# Side-chain swaps in a minibinder against a DinB superfamily protein

A leucine sits between a proline and an isoleucine in one of the target's loops, forming a greasy stretch flanked by polar side chains. The target is a DinB superfamily protein from the Terrabacteria group, possibly a single domain of it, and the binder is a 74-residue helical miniprotein. All structures and binding effects here are computed, and none is measured.

Target sequence: MKATQLSIDTLDRARERFLETLEEMTLDEANTMPQPLIKSVTWLIWHTSRTIDYQISNLAGLSPVWFDGHKEAFRLDLPDDTEDWKHTPQEAAKVIAPSKEVLINYLNAAITRTHNYLENLPEESLSDIIDTSWTPAVTRQVRIVSTIDDAVMHSGQAVYSKRLVLGH

Starting binder: MEEDVRAFLRFQADQLEKNGVPVNTVETFRDLAYFLLRLVSPDYVDGEYGRELAEIFREAKGETLEDFVAWLRS

In silico complex, binder last:
Amino acid sequence: MKATQLSIDTLDRARERFLETLEEMTLDEANTMPQPLIKSVTWLIWHTSRTIDYQISNLAGLSPVWFDGHKEAFRLDLPDDTEDWKHTPQEAAKVIAPSKEVLINYLNAAITRTHNYLENLPEESLSDIIDTSWTPAVTRQVRIVSTIDDAVMHSGQAVYSKRLVLGH
Amino acid sequence: MEEDVRAFLRFQADQLEKNGVPVNTVETFRDLAYFLLRLVSPDYVDGEYGRELAEIFREAKGETLEDFVAWLRS
């Protein structure tokens, strides 16, 4: 088994957790920030999908899947260069999906891009330096692990955000 | 920003009261609010909103929980 297969399996578990969480909610519940400083399940899925998409697409030398129909499907009232991790509560509240399908389609597209990238990745390239703007310089494996770790973390936050909205 | 933080704290006070949770001090109230935010909203607690939270609780030092909650609701 390749190290990249462990990464795929881990990412797939985060995907399953997001989808199970979303399945237990109505669209309006998913779009709801449960409390003034707590982001919605919609925000968490959207943000995680964007993080996977932008990080993996950059590694693959491709433009983000976001611009391949998903931006138009979401129609967010936010600028194209919105900085997810810097959202004010007001900006985060603007992340509204028109359907659960739009959320699911983008998450799946980001993860499919990632599966294709990892399945075709030469194992020896995992130690390649891909970003020298940090100290120490970031290797491909570090960037991949960071991306997957972020998805796992946010999938856990989504379960909590769901429970806060539903009250159970 | 200050109003967002106060709204969050009011929400916590309302939930604790609604559910009959025995919280008696500002310090325990603070610790519960921080616990929740660190768990599900770390970006806010690690930034400007967290600094505002810290200032609010610094200014509340020595107050009763009853007086502090009354201030949140004013």

That leucine is target L37. The site also includes target P89, Q90, Q157, Y160 and L164, all in helices. Every swap is made in the binder, on the best design so far.

## V40L

Which is predicted to bind more tightly, the V40L mutant or the starting design?

The mutant, so L40 is kept. In helix 2, valine packs against target I38 and Y160. The longer leucine also reaches target Q157, probably filling the space better, and the backbone of binder L39 gains a hydrogen bond to that glutamine.

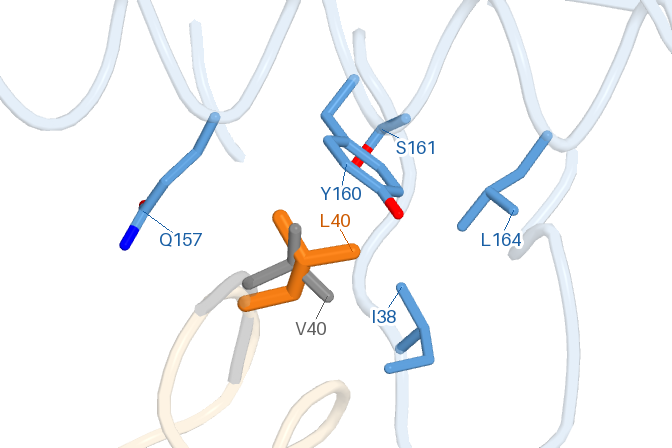
V40L is shown with the old side chain in gray, the new one in orange and target residues, including I38, Q157 and Y160, in blue. In every panel, a dashed line is a polar contact in that particular model; the text goes by what most predictions agree on, which may be fewer bonds.

## D4E and A7D

Is it true that this mutant and the best design so far bind about equally in the model?

No, the mutant is predicted to bind better, and both helix 1 swaps carry forward. D4 touches target P89 and hydrogen-bonds to Q90, while E4 only grazes them. Position 7 trades contact with target P36 for a hydrogen bond to Q35. That bond may help, but neither swap is tested alone.

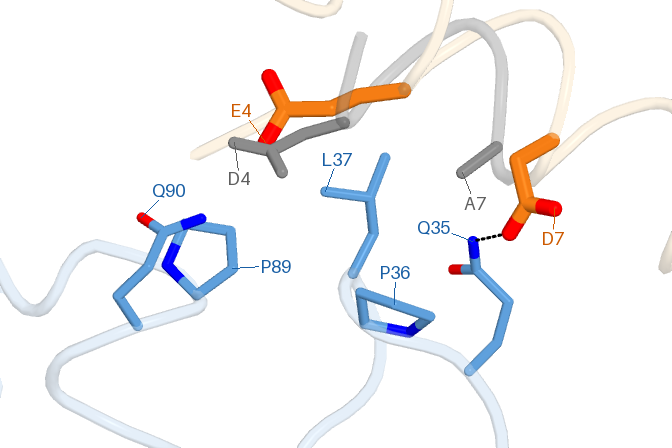
D4E and A7D appear with target Q35, P36, P89 and Q90.

## D7E, L40D and Y44W

How does this mutant stack up against the best design so far on predicted binding?

Far behind, with no reliable placement on the target, so it is dropped. L40D puts a charge where leucine meets target I38 and Y160, which is probably costly. The larger E7 and W44 could also disturb the hydrogen bonds their predecessors make.

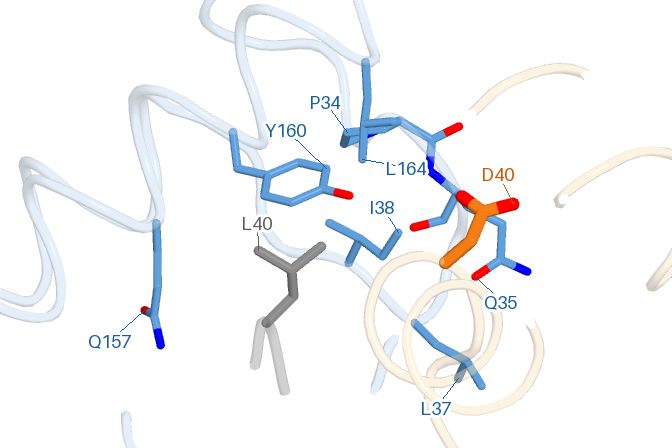
L40D is drawn with target I38, Q157 and Y160.

## F11K, K18N and L39N

Do these swaps make the modelled association less stable?

Yes, much less. The binding geometry becomes uncertain, and none is kept. Binder F11 lies against target P34, Q35, I38 and L164, and binder L39 against Y160, so polar replacements plausibly spoil that packing. Binder K18 only brushes target G167.

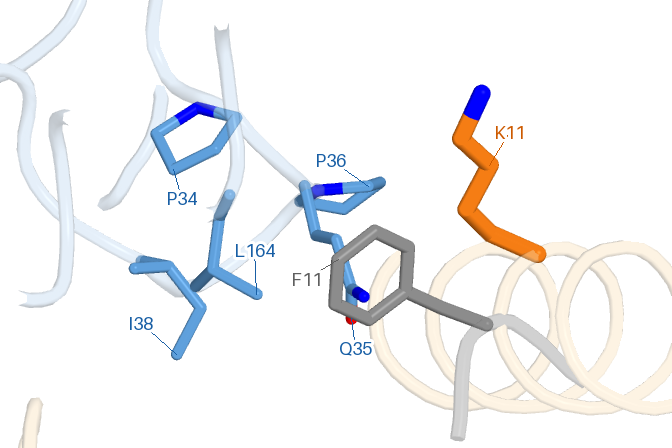
F11K appears with target P34, Q35, I38 and L164.

## Q15K

Which should bind more tightly by prediction, the Q15K mutant or the best design so far?

The best design so far, by a wide margin, so Q15 stays. Both side chains only skim target L164, where a charge may be unwelcome. Contacts also shift along helix 1: binder D7 loses its hydrogen bond to target Q35, although E4 gains one to target Q90.

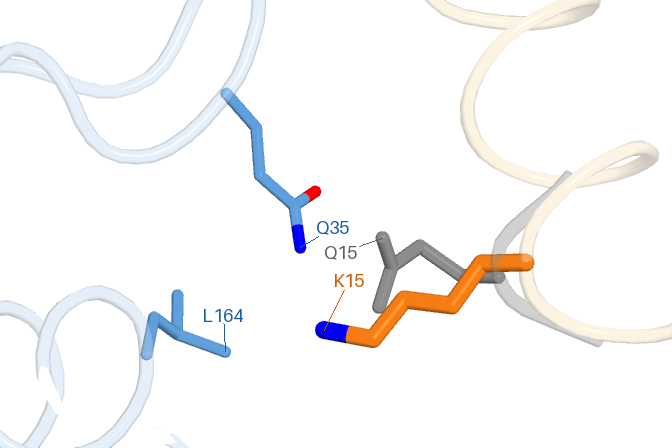
Q15K is shown near target Q35 and L164.

## L36F, L39A and L40A

Is predicted binding about the same with these swaps?

No, it is far weaker, with no trustworthy docked structure, and the leucines stay. All three lie in helix 2 and touch target Y160. The alanines probably leave gaps, while phenylalanine may crowd its neighbours.

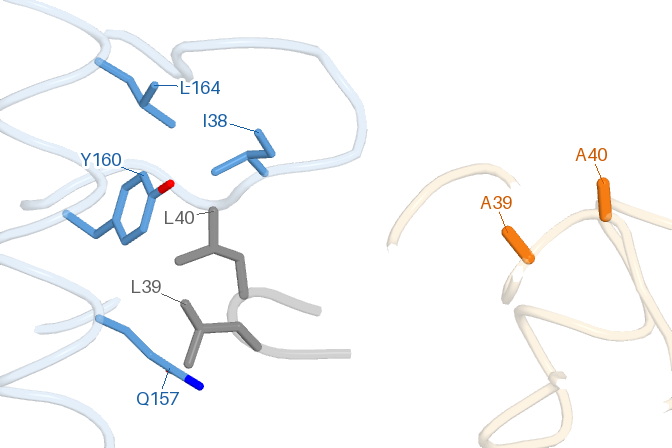
L39A and L40A are drawn with target I38, Q157 and Y160.

## W71K

Where does the W71K mutant stand against the best design so far in predicted binding?

Far behind, with no dependable binding position, so W71 remains. This helix 5 tryptophan has no steady contact with the target, so interface contacts cannot explain the result. It may support the binder's own fold.

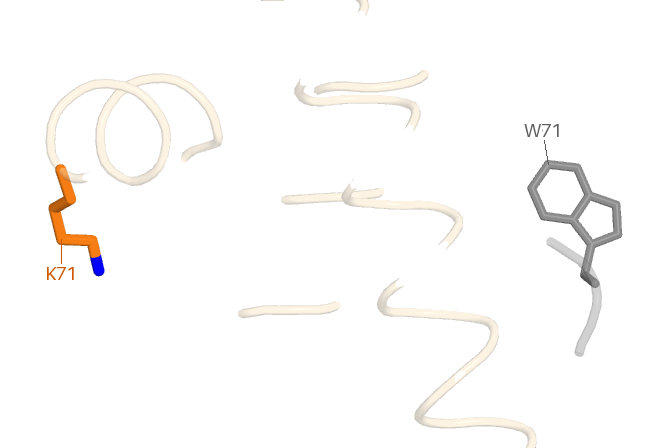
W71K is shown with no target residue close enough to draw.

## L36M

Does L36M make the computed complex less stable?

Yes, much less, and it is discarded. Binder L36 rests on target Y160, whereas methionine only grazes target I38. Branched leucine may hold helix 2 in place better than flexible methionine does.

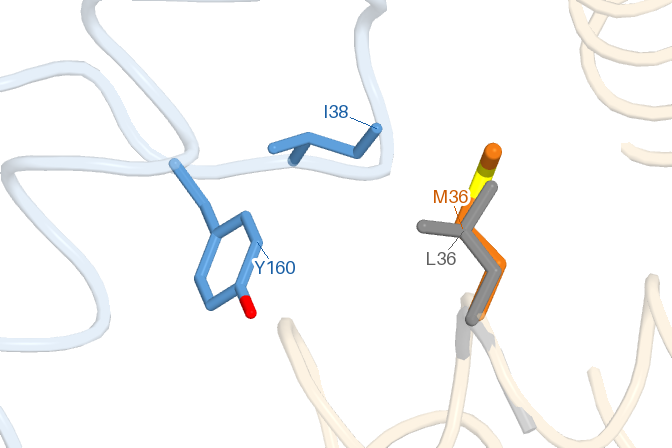
L36M appears beside target I38 and Y160.

## L39M, Y44F and Y49P

Between this mutant and the best design so far, which is the tighter predicted binder?

The best design so far, by a long way. The mutant cannot be placed reliably and is set aside. Phenylalanine lacks the hydroxyl of binder Y44, which hydrogen-bonds to target K39 and the H87 backbone. Proline removes a ring from target L37 and P89 and may distort helix 4, while M39 may fit target Y160 differently.

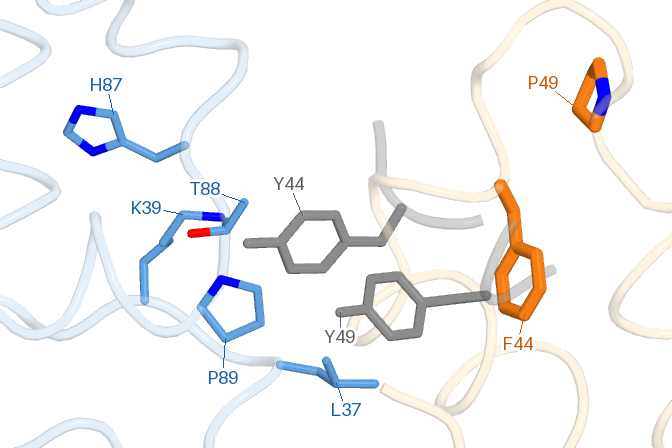
Y44F and Y49P are drawn with target L37, K39, H87 and P89.

## F8Y, Q12A and Q15L

Is this mutant about equal to the best design so far in predicted binding?

No, it is better, and all three helix 1 swaps carry forward. L15 packs against target L164, which glutamine only skims, a plausible hydrophobic gain. Y8 keeps target Q35 and L37 but loses I38, and position 12 has no steady contact either way. Binder E4 regains its hydrogen bond to target Q90, while binder L36 leaves target Y160. No single swap can be given the credit.

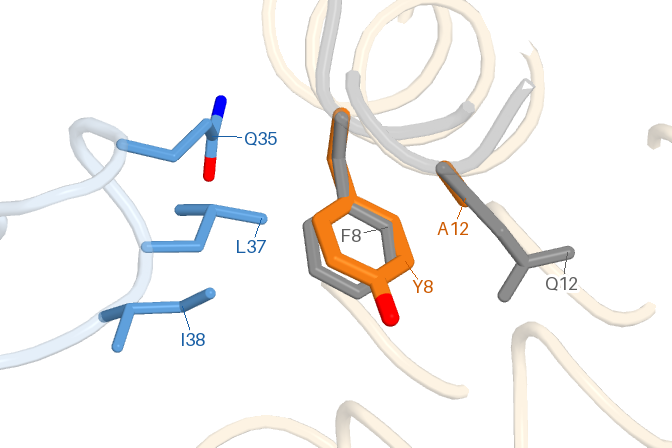
F8Y and Q12A appear with target Q35, L37 and I38.

## F11H, L15F and Y44L

How does this mutant compare with the best design so far on modelled binding?

It falls far behind and is dropped. H11 loses the contacts phenylalanine makes with target I38 and L164. L44 still touches target L37 and P89 but cannot make tyrosine's hydrogen bonds. F15 stays on target L164, so the other two swaps are likelier causes.

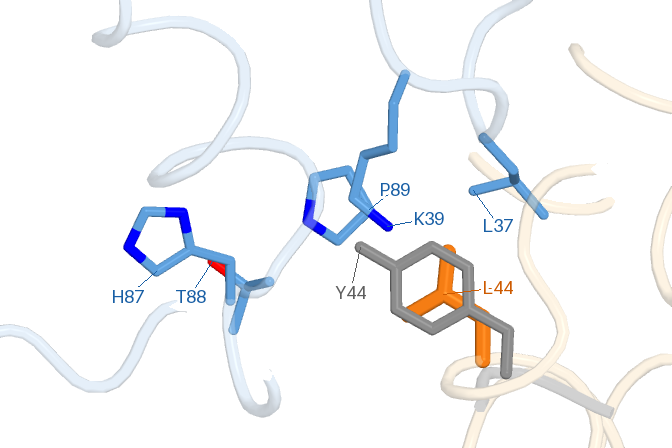
Y44L is shown with target L37, K39, H87 and P89.

## L15Q, L40D and Y44F

Do these swaps destabilize the predicted association?

Yes, greatly. No credible binding arrangement emerges, and none is kept. Together they remove the leucine on target L164, bring a charge toward target I38 and Y160, and delete the hydroxyl of binder Y44. Each could contribute.

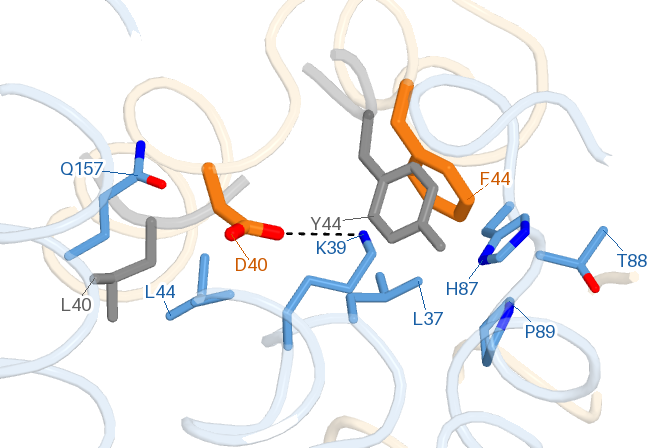
L40D and Y44F are drawn with target L37, K39, H87 and Q157.

## Y49E

Which has the stronger computed binding, the Y49E mutant or the best design so far?

The best design so far, so Y49 stays. Its ring, in helix 4, covers target L37 and P89, while glutamate reaches only L37. A charged side chain probably suits this nonpolar pair poorly.

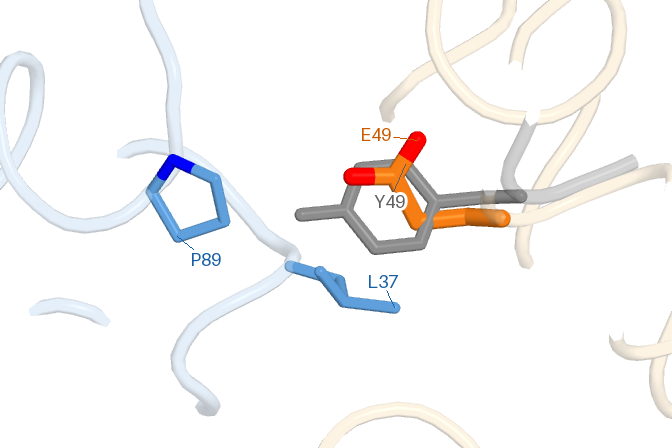
Y49E appears with target L37 and P89.

## E4R and Y8F

Is it true that these swaps leave predicted binding about level?

No, it is far worse, and both are discarded. R4 lies against target P36 and L37, giving up glutamate's hydrogen bond to Q90. F8 touches target Q35 and L37 just as tyrosine does, so the charge reversal is the likelier, though unproven, cause.

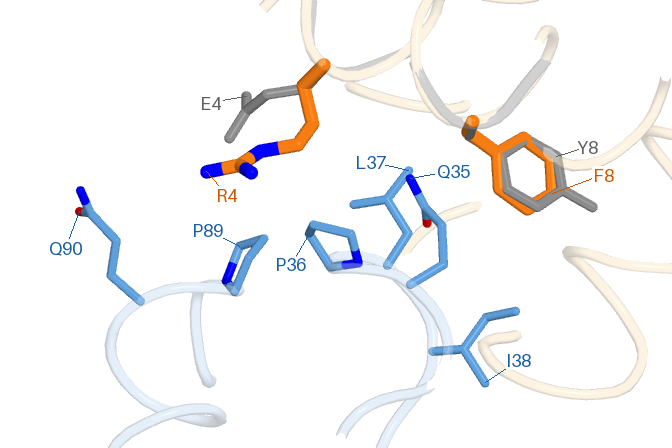
E4R and Y8F are shown with target Q35, P36, L37 and Q90.

## S41Q

How does the S41Q mutant fare against the best design so far in predicted binding?

It trails far behind, so S41 remains. This loop serine hydrogen-bonds to the backbone of target L37. Glutamine loses that bond, though it touches target L37, I38 and K39 and hydrogen-bonds to K39. A short side chain apparently fits better, despite touching less.

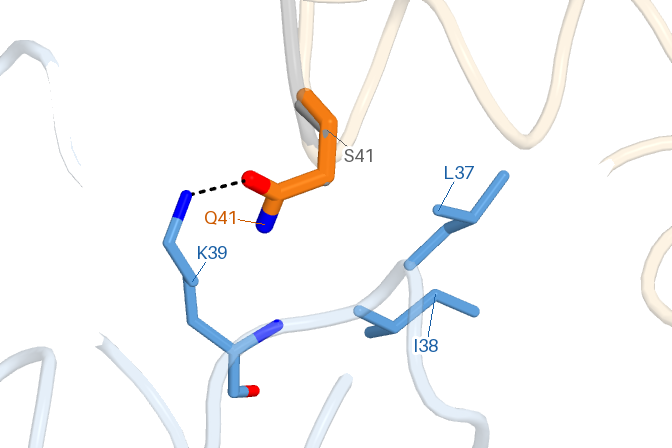
S41Q is drawn with target L37, I38 and K39.

## E4K, L37I and P42V

Do these swaps make the modelled complex less stable?

Yes, much less, leaving the binder's position unresolved, and none is kept. K4 reverses the charge of the residue bonded to target Q90. Binder L37 and P42 hardly touch the target, so their swaps may act through the binder's shape.

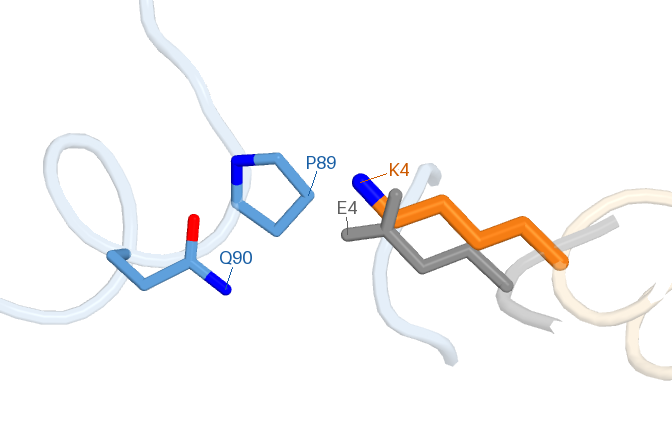
E4K appears with target P89 and Q90.

## Y49F

Which is expected to bind more tightly, the Y49F mutant or the best design so far?

Neither: they look equivalent, and Y49 is retained. Both rings pack against target L37 and P89. Taken with Y49E, this suggests that the ring matters here and the hydroxyl adds little.

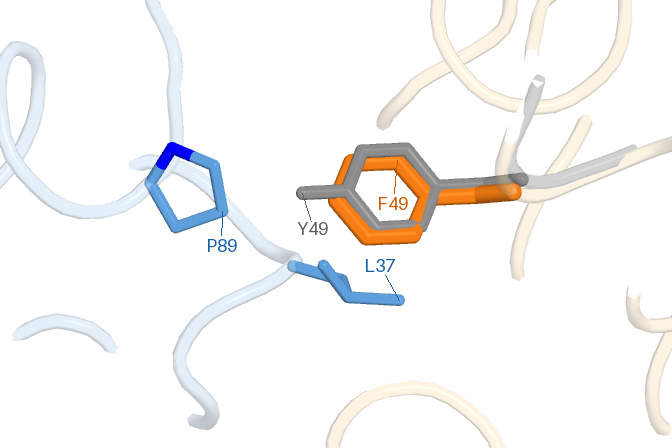
Y49F is shown with target L37 and P89.

## L40A and D43G

Does this mutant roughly match the best design so far in predicted binding?

No, it is far weaker and is dropped. A40 keeps target I38 but loses Q157 and Y160, probably leaving a gap. Position 43 only grazes target W85 either way, though glycine may loosen helix 3.

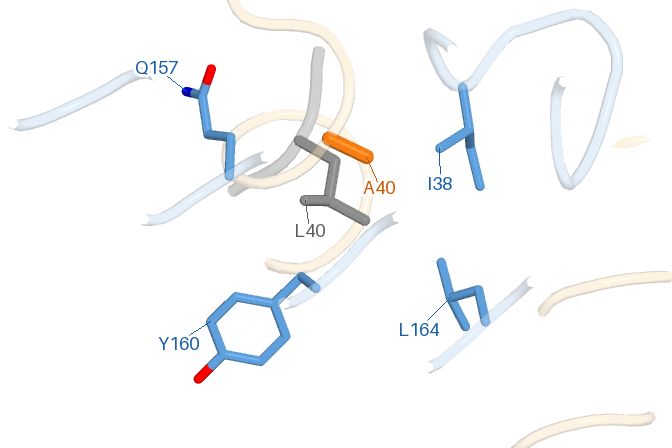
L40A is drawn with target I38, Q157 and Y160.

## What this target wants from a binder

The best design overall carries D4E, A7D, F8Y, Q12A, Q15L and V40L. It has a confidently modelled interface and is predicted to bind far better than the starting design.

Final binder: MEEEVRDYLRFAADLLEKNGVPVNTVETFRDLAYFLLRLLSPDYVDGEYGRELAEIFREAKGETLEDFVAWLRS

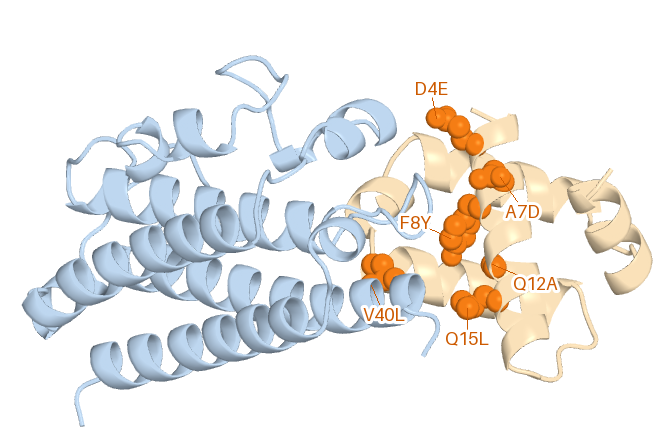
The final complex shows the target in pale blue, the binder in pale orange and the side chains that differ from the start as orange spheres.

The predictions favor hydrophobic binder side chains over the target's nonpolar patches: L40 on I38 and Y160, L39 on Y160, F11 on I38 and L164, and L15 on L164. Aromatic rings at binder positions 8, 44 and 49 cover target L37, with tyrosine or phenylalanine serving at 49.

They also favor specific hydrogen bonds, from binder S41 to the target L37 backbone, Y44 to target K39 and the H87 backbone, E4 to target Q90, and D7 to target Q35. The evidence for positions 4, 7, 8, 11, 39 and 44 comes only from combined swaps, so it is less certain.

The predictions argue against lysine at binder position 15, glutamate at 49, glutamine at 41 and, more tentatively, a small or charged residue at 40 or a positive charge at 4. They also favor keeping binder L36 and W71, even though neither packs against the target in the final design.